The target is an ATP-grasp domain-containing protein from Bacillales: MGKLGKYYFMKKYKMISTFLPDTREATLSNIKIMLRLYGSVYLKPDEGTGGRGIYKITRGKNNFILHIGSNAHNFNSLNELFASVKRNLIRDKYIVQKGILMLKHNNRPFDIRVMVQKNGKGILDVTGIIGRQAKRNKIVTNFHSGGTPLPVNILLKPHLNDVSRKQYIQKVEKLGKDACTVLGKSYNSKRAFGVDIAIDHKMNPWILEINTQPDMSIFNTLENKTMYKRILRYSKSK

The starting design is a 75-residue minibinder: SKEKKKEKYRKILYKLAKEFVKKNPELKPVFKEMFGELEEQLEIWPYLPEKYFKKTAKEEFEDYAEDYRKEQAKK

The site combines nonpolar and charged surfaces. Target L150, P151 and I154 form a hydrophobic patch, with H105 alongside. A basic region comprises R108 and the loop bearing K135, R136 and K138, while another loop runs from N220 to E223.

The binder's second helix lays I44 and Y47 on the patch and hydrogen-bonds to target N106 through E40 and Q41. The following loop carries L48 and P49, and the third helix presents acidic side chains to the basic region. All structures and binding changes described here are computational predictions, not experimental observations.

In the first variant, the substitutions L38Y and P49R together compromise predicted affinity for the target. Binder L38, in the second helix, has no steady target contact, whereas P49 rests against target T221 and L222. The variant has no reliably modelled placement, so the loss cannot be assigned to either the larger aromatic ring or the new positive charge.

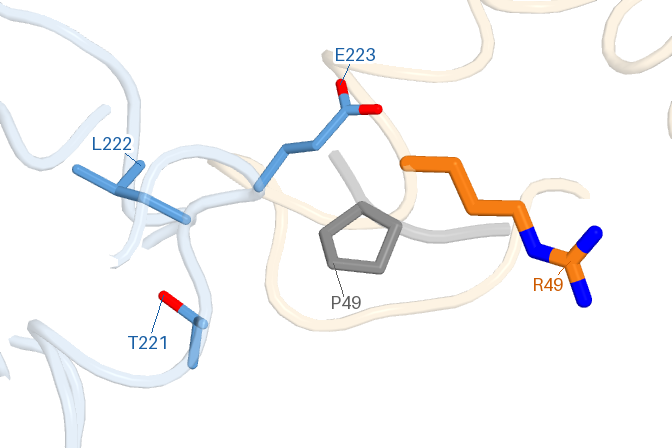
P49R beside target T221, L222 and E223, with the old side chain in gray, the new one in orange and target residues in blue. Only one of the repeated predictions is pictured each time, with dashes for its possible hydrogen bonds; the text goes by what most predictions agree on, which may be fewer bonds.

For E60Q, the predicted binding verdict is unfavorable. Binder E60, in the third helix, forms a salt bridge with target R108 and lies against K135. The variant's position on the target is uncertain, but glutamine keeps nearly the same shape without the charge, suggesting that the charge is what counts.

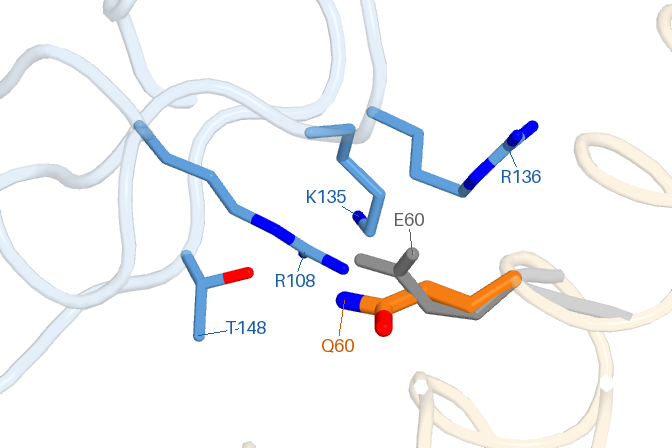
E60Q with target R108, K135, R136 and T148.

Relative to the running best, still the starting design, I44L makes the modelled interaction much stronger. Leucine keeps isoleucine's contacts with target H105, L150 and I154 and also reaches L155. The two side chains are isomers, so the gain probably comes from shape: branching farther from the backbone suits this patch, and leucine is also more comfortable in a helix. I44L is carried forward.

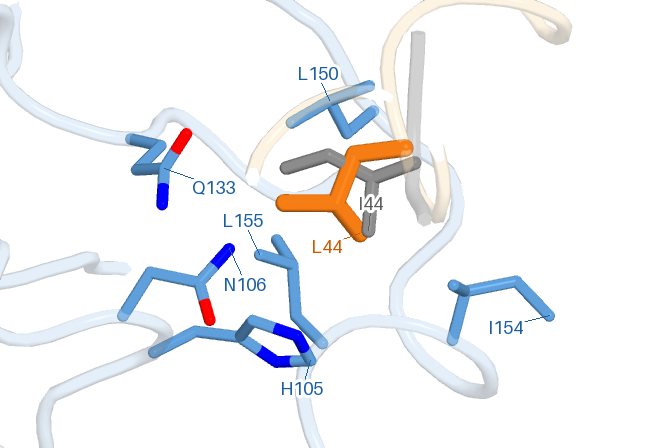
I44L among target H105, N106, Q133, L150, I154 and L155.

Here P49Q and Y52F are examined together. Predicted binding is greatly diminished by them. In the running best, binder P49 lies against target T221 and E223, and Y52, in the third helix, against F143, P149 and T221. One substitution frees the loop backbone and the other removes a hydroxyl, but no dependable complex emerges to separate their effects.

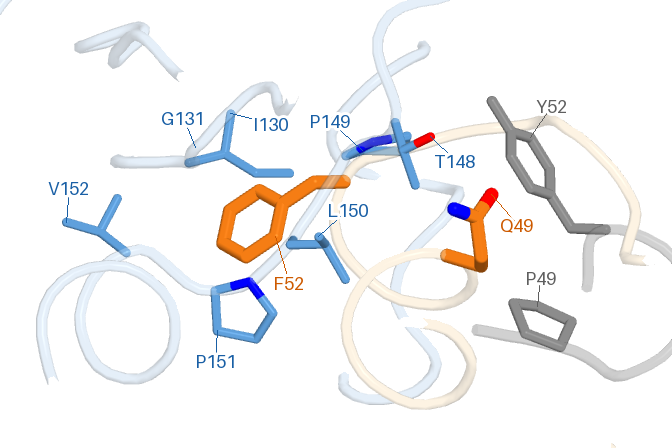
Y52F and P49Q, shown with target I130, G131 and T148 through V152.

Y47Q with E59L is, by prediction, a large regression from the running best. The ring of binder Y47 covers target P151 and I154, while E59 makes a salt bridge with K135. The pair puts a polar group on a nonpolar surface and a nonpolar group beside a charge. Either mismatch could be responsible, and the model cannot place the variant with confidence.

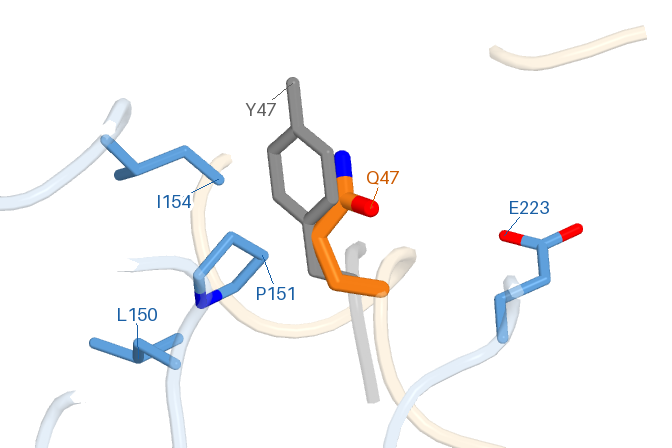
Y47Q near target L150, P151, I154 and E223.

The combination of P49Q and E66K greatly boosts predicted affinity. Unlike proline, glutamine can donate hydrogen bonds from both backbone and side chain. Binder Q49 bonds to the backbone of target N220 and L222, pairs backbone to backbone with T221, and lies against T221, E223 and K225. Nearby, binder Y47 gains a backbone hydrogen bond with E223, L48 settles on T221 and K5 on E223, although Y52 leaves F143 and P149.

Binder E66, in the third helix, only grazes target S70 and N71, and K66 makes no lasting contact. The contacts thus point to Q49, though neither substitution is tested alone. They also cast suspicion on Y52F in the earlier pairing. Both P49Q and E66K join I44L in the running best.

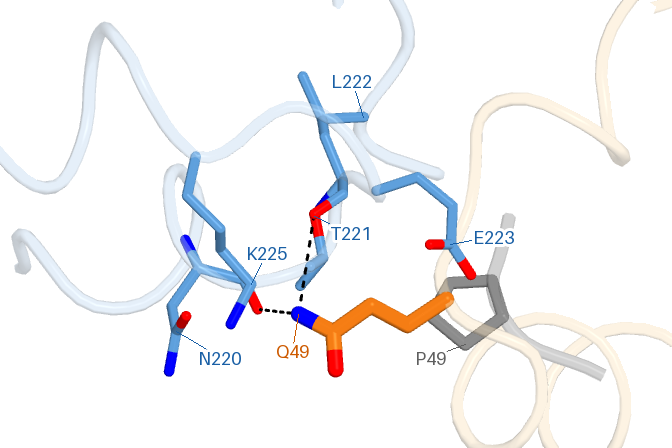
P49Q along target N220, T221, L222, E223 and K225.

For T56M, the computed verdict is neutral. Binder T56, in the third helix, just brushes target K135 and T148. The longer methionine packs against both, but binder L48 loses its contact with T148. One contact seems to be traded for another, and threonine stays.

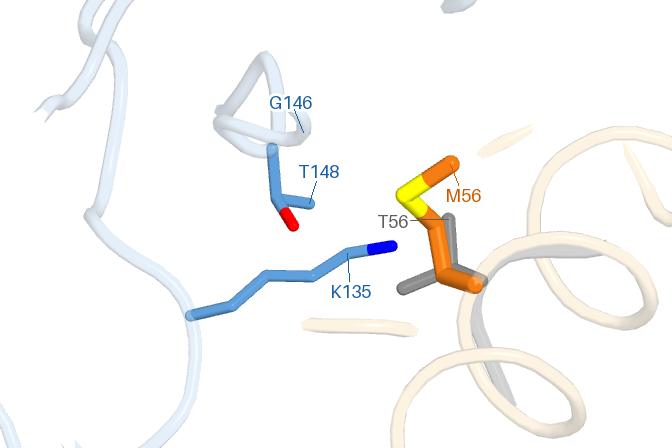
T56M with target K135, G146 and T148.

Relative to the running best, L44D with D63S makes the predicted interaction weaker. Binder D44 hydrogen-bonds to target H105 and N106 but no longer reaches I154 or L155, and binder E40 and Q41 lose their own bonds to N106. In the third helix, D63 gives up a salt bridge with target K138, leaving a serine that only skims R136. The new polar bonds apparently do not repay these combined losses.

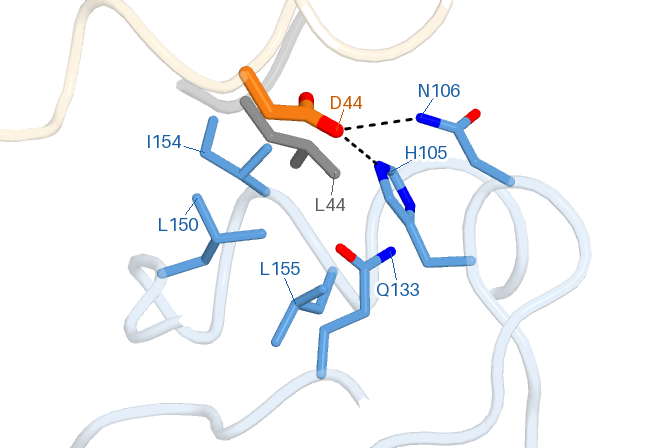
L44D among target H105, N106, Q133, L150, I154 and L155.

Here E43A and L44F are examined. Modelled binding is sharply diminished by the pair. Binder E43, in the second helix, has only a glancing contact with target I154, and alanine has no steady one. F44 keeps H105 but loses L150, I154 and L155, while binder Q41 and Q49 lose their hydrogen bonds to target N106 and L222, respectively. The ring may be too bulky for the patch, although E43A may share the blame.

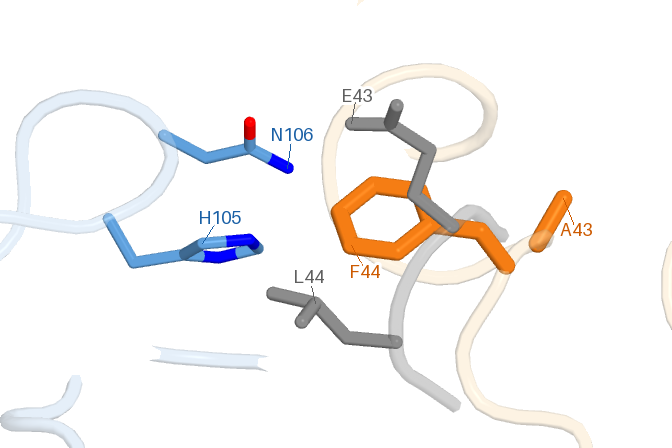
L44F and E43A with target H105 and N106.

W45R with Q49R marks a large predicted regression from the running best. Binder W45, in the second helix, lightly touches target T148 and L150; arginine packs on both and hydrogen-bonds to Q133. R49 retains bonds to target N220 and T221 but loses the one to L222. Meanwhile, binder L44 leaves H105 and L150, and Q41 loses its bond to N106. The new contacts seem to come at the cost of the second helix's fit.

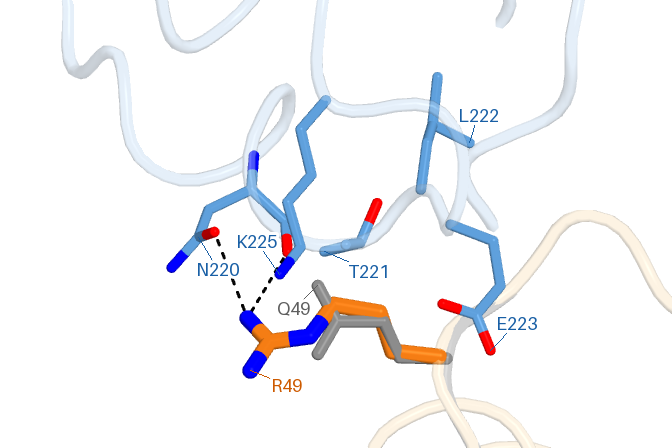
Q49R along target N220, T221, L222, E223 and K225.

The Y64D substitution compromises predicted affinity. Binder Y64, in the third helix, packs against target R136. Aspartate might seem a natural partner for arginine, but it scarcely reaches it, and binder D67 loses both its salt bridge with R136 and its hydrogen bond to N137. The tyrosine may help position the arginine for its other partners.

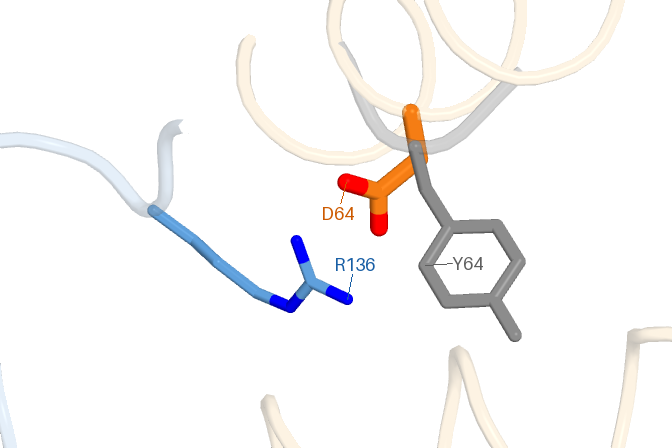
Y64D beside target R136.

For T56S, the modelled verdict is unfavorable. Serine turns the faint contact between binder position 56 and target T148 into a hydrogen bond, while binder L48 loses its packing on T148. Methionine causes the same loss without a net penalty, so the difference may be that it supplies nonpolar surface where serine removes some.

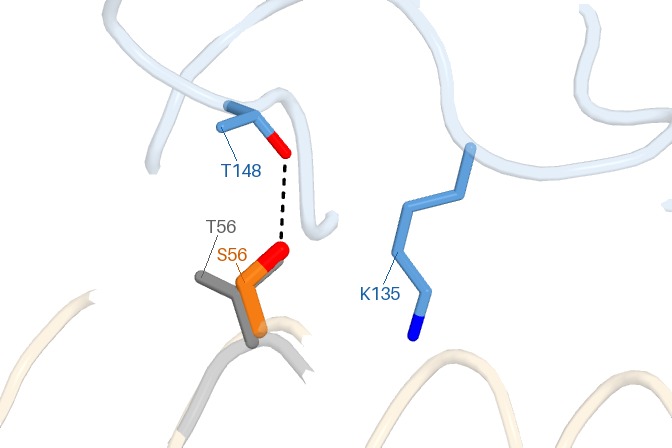
T56S with target K135 and T148.

Relative to the running best, E43V makes the computed interaction much weaker. Neither side chain does much directly: glutamate grazes target I154 and valine grazes N106. Yet binder E40 and Q41 lose their hydrogen bonds to N106, and L44 loses I154. Glutamate may support the seating of this helix indirectly, which is further reason not to blame L44F alone for the earlier loss alongside E43A.

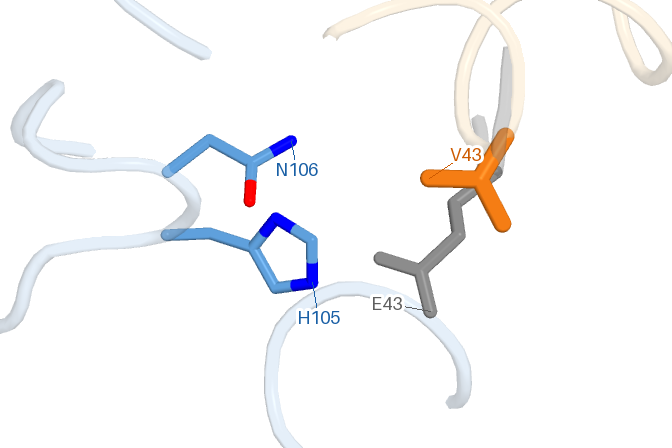
E43V near target H105 and N106.

Here E60L is examined. Predicted binding is diminished by it. Leucine still lies against target K135, but cannot reproduce glutamate's salt bridge with R108 or its hydrogen bond to the R136 backbone. Binder E37 and E40 pick up interactions with R108, while L44 loses L155, L48 loses T148 and E59 loses its packing on K135. As with glutamine, removing the charge appears costly.

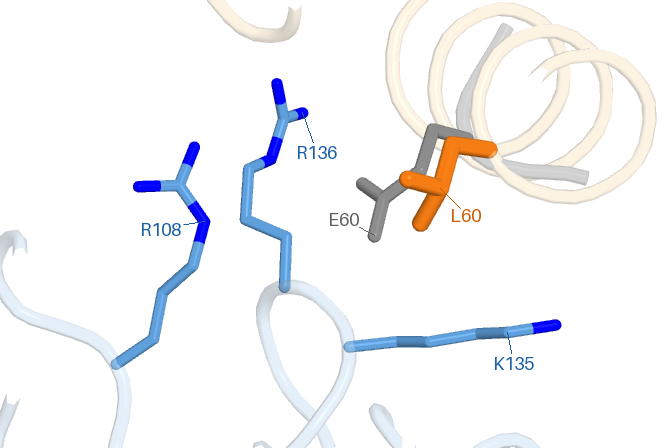
E60L with target R108, K135 and R136.

E43A with E60I is a large regression from the running best in the model, which finds no trustworthy binding arrangement. The pair removes the binder glutamate beside target I154 and the one paired with R108. The loss agrees with the other results at both positions, but cannot be divided between them.

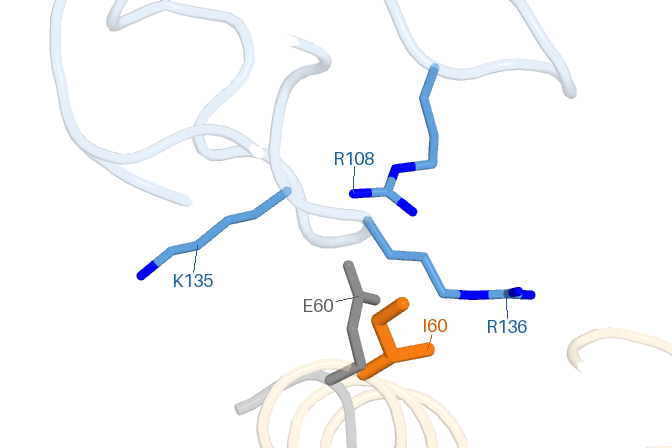
E60I with target R108, K135 and R136.

The Y64F substitution severely compromises predicted affinity, leaving the binder's placement uncertain. Phenylalanine retains the ring that packs on target R136 and lacks only the hydroxyl. No hydrogen bond from that hydroxyl to the target is evident, so the contacts do not explain the size of the loss. An aromatic ring alone appears insufficient.

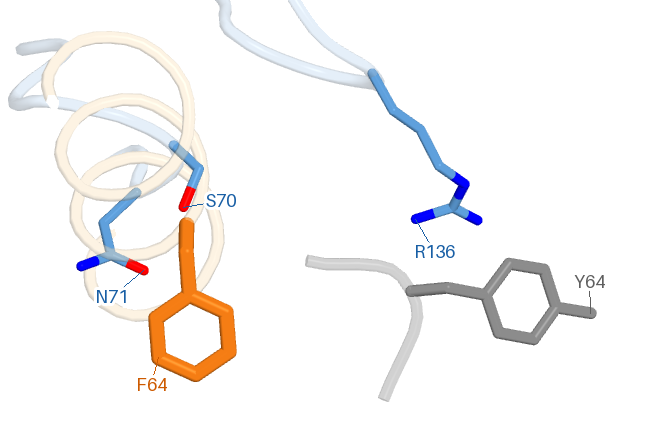
Y64F with target S70, N71 and R136.

For E40Y with L48I, the predicted verdict is unfavorable. Binder position 40 keeps its hydrogen bond to target N106, which uses the backbone. In the binder loop, leucine's packing on target T148 and T221 gives way to isoleucine's loose contacts with those residues and their neighbors. Binder L44 also loses I154 and L155, and Q49 its packing on T221. Altered branching at position 48 is a plausible cause, though E40Y is not excluded.

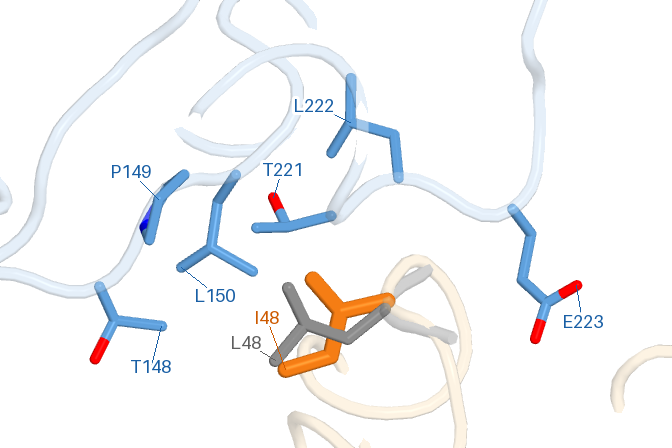
L48I with target T148 through L150 and T221 through E223.

Relative to the running best, Y47Q makes the predicted interaction much weaker. Glutamine still contacts target P151 and I154 and keeps the backbone bond with E223. However, binder L48 shifts from T148 to P149, and Q49 loses its packing on T221 and its bond to L222. The broad tyrosine ring probably steadies the adjoining loop, and its removal could also account for the earlier loss with E59L.

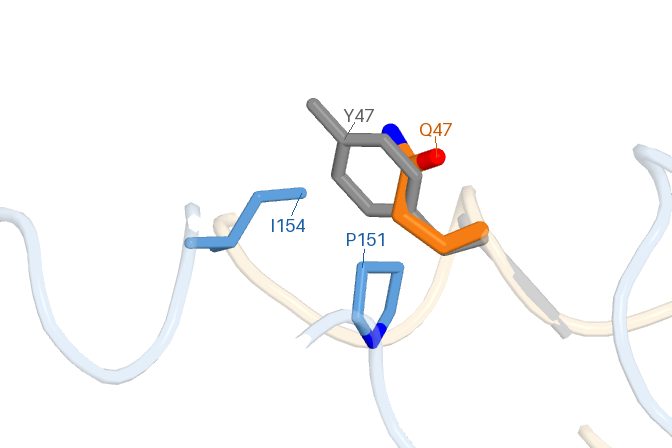
Y47Q against target P151 and I154.

The best design overall carries I44L, P49Q and E66K. It has a confidently modelled interface and is predicted to bind far better than the start: SKEKKKEKYRKILYKLAKEFVKKNPELKPVFKEMFGELEEQLELWPYLQEKYFKKTAKEEFEDYAKDYRKEQAKK

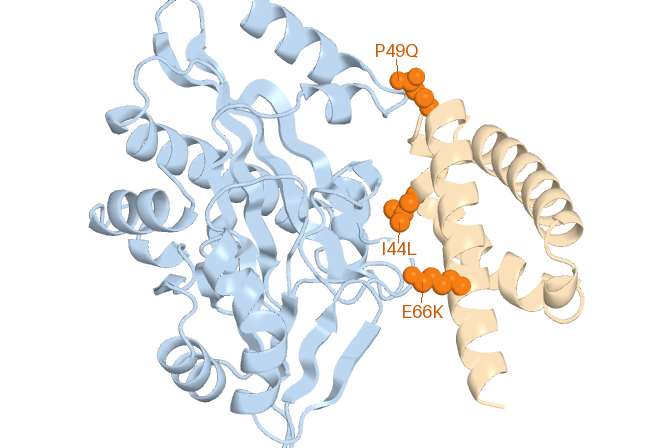
The final complex, with the target in pale blue, the binder in pale orange and side chains that differ from the start as orange spheres.

On the target's hydrophobic patch, the predictions favor leucine at binder position 44 and tyrosine at 47. Variants with a charged or aromatic residue at 44, or glutamine at 47, fare worse. Along the target's N220 to E223 loop, they favor glutamine at binder position 49 for its hydrogen bonds to the backbone, flanked by L48 and Y52, although the evidence for all three comes from paired substitutions.

Against the basic region, the predictions favor glutamate at binder position 60, facing target R108, and tyrosine at 64, against R136. Binder E37, E59, D63 and D67 supply further salt bridges there, and E40 and Q41 hold target N106. Neutral replacements at 60, and aspartate or phenylalanine at 64, are best avoided.

Lightly contacting positions also need care: the predictions favor keeping binder E43, and position 56 accepts threonine or methionine more readily than serine. Above all, they favor preserving the existing fit, since a new hydrogen bond repeatedly fails to compensate for packing lost nearby.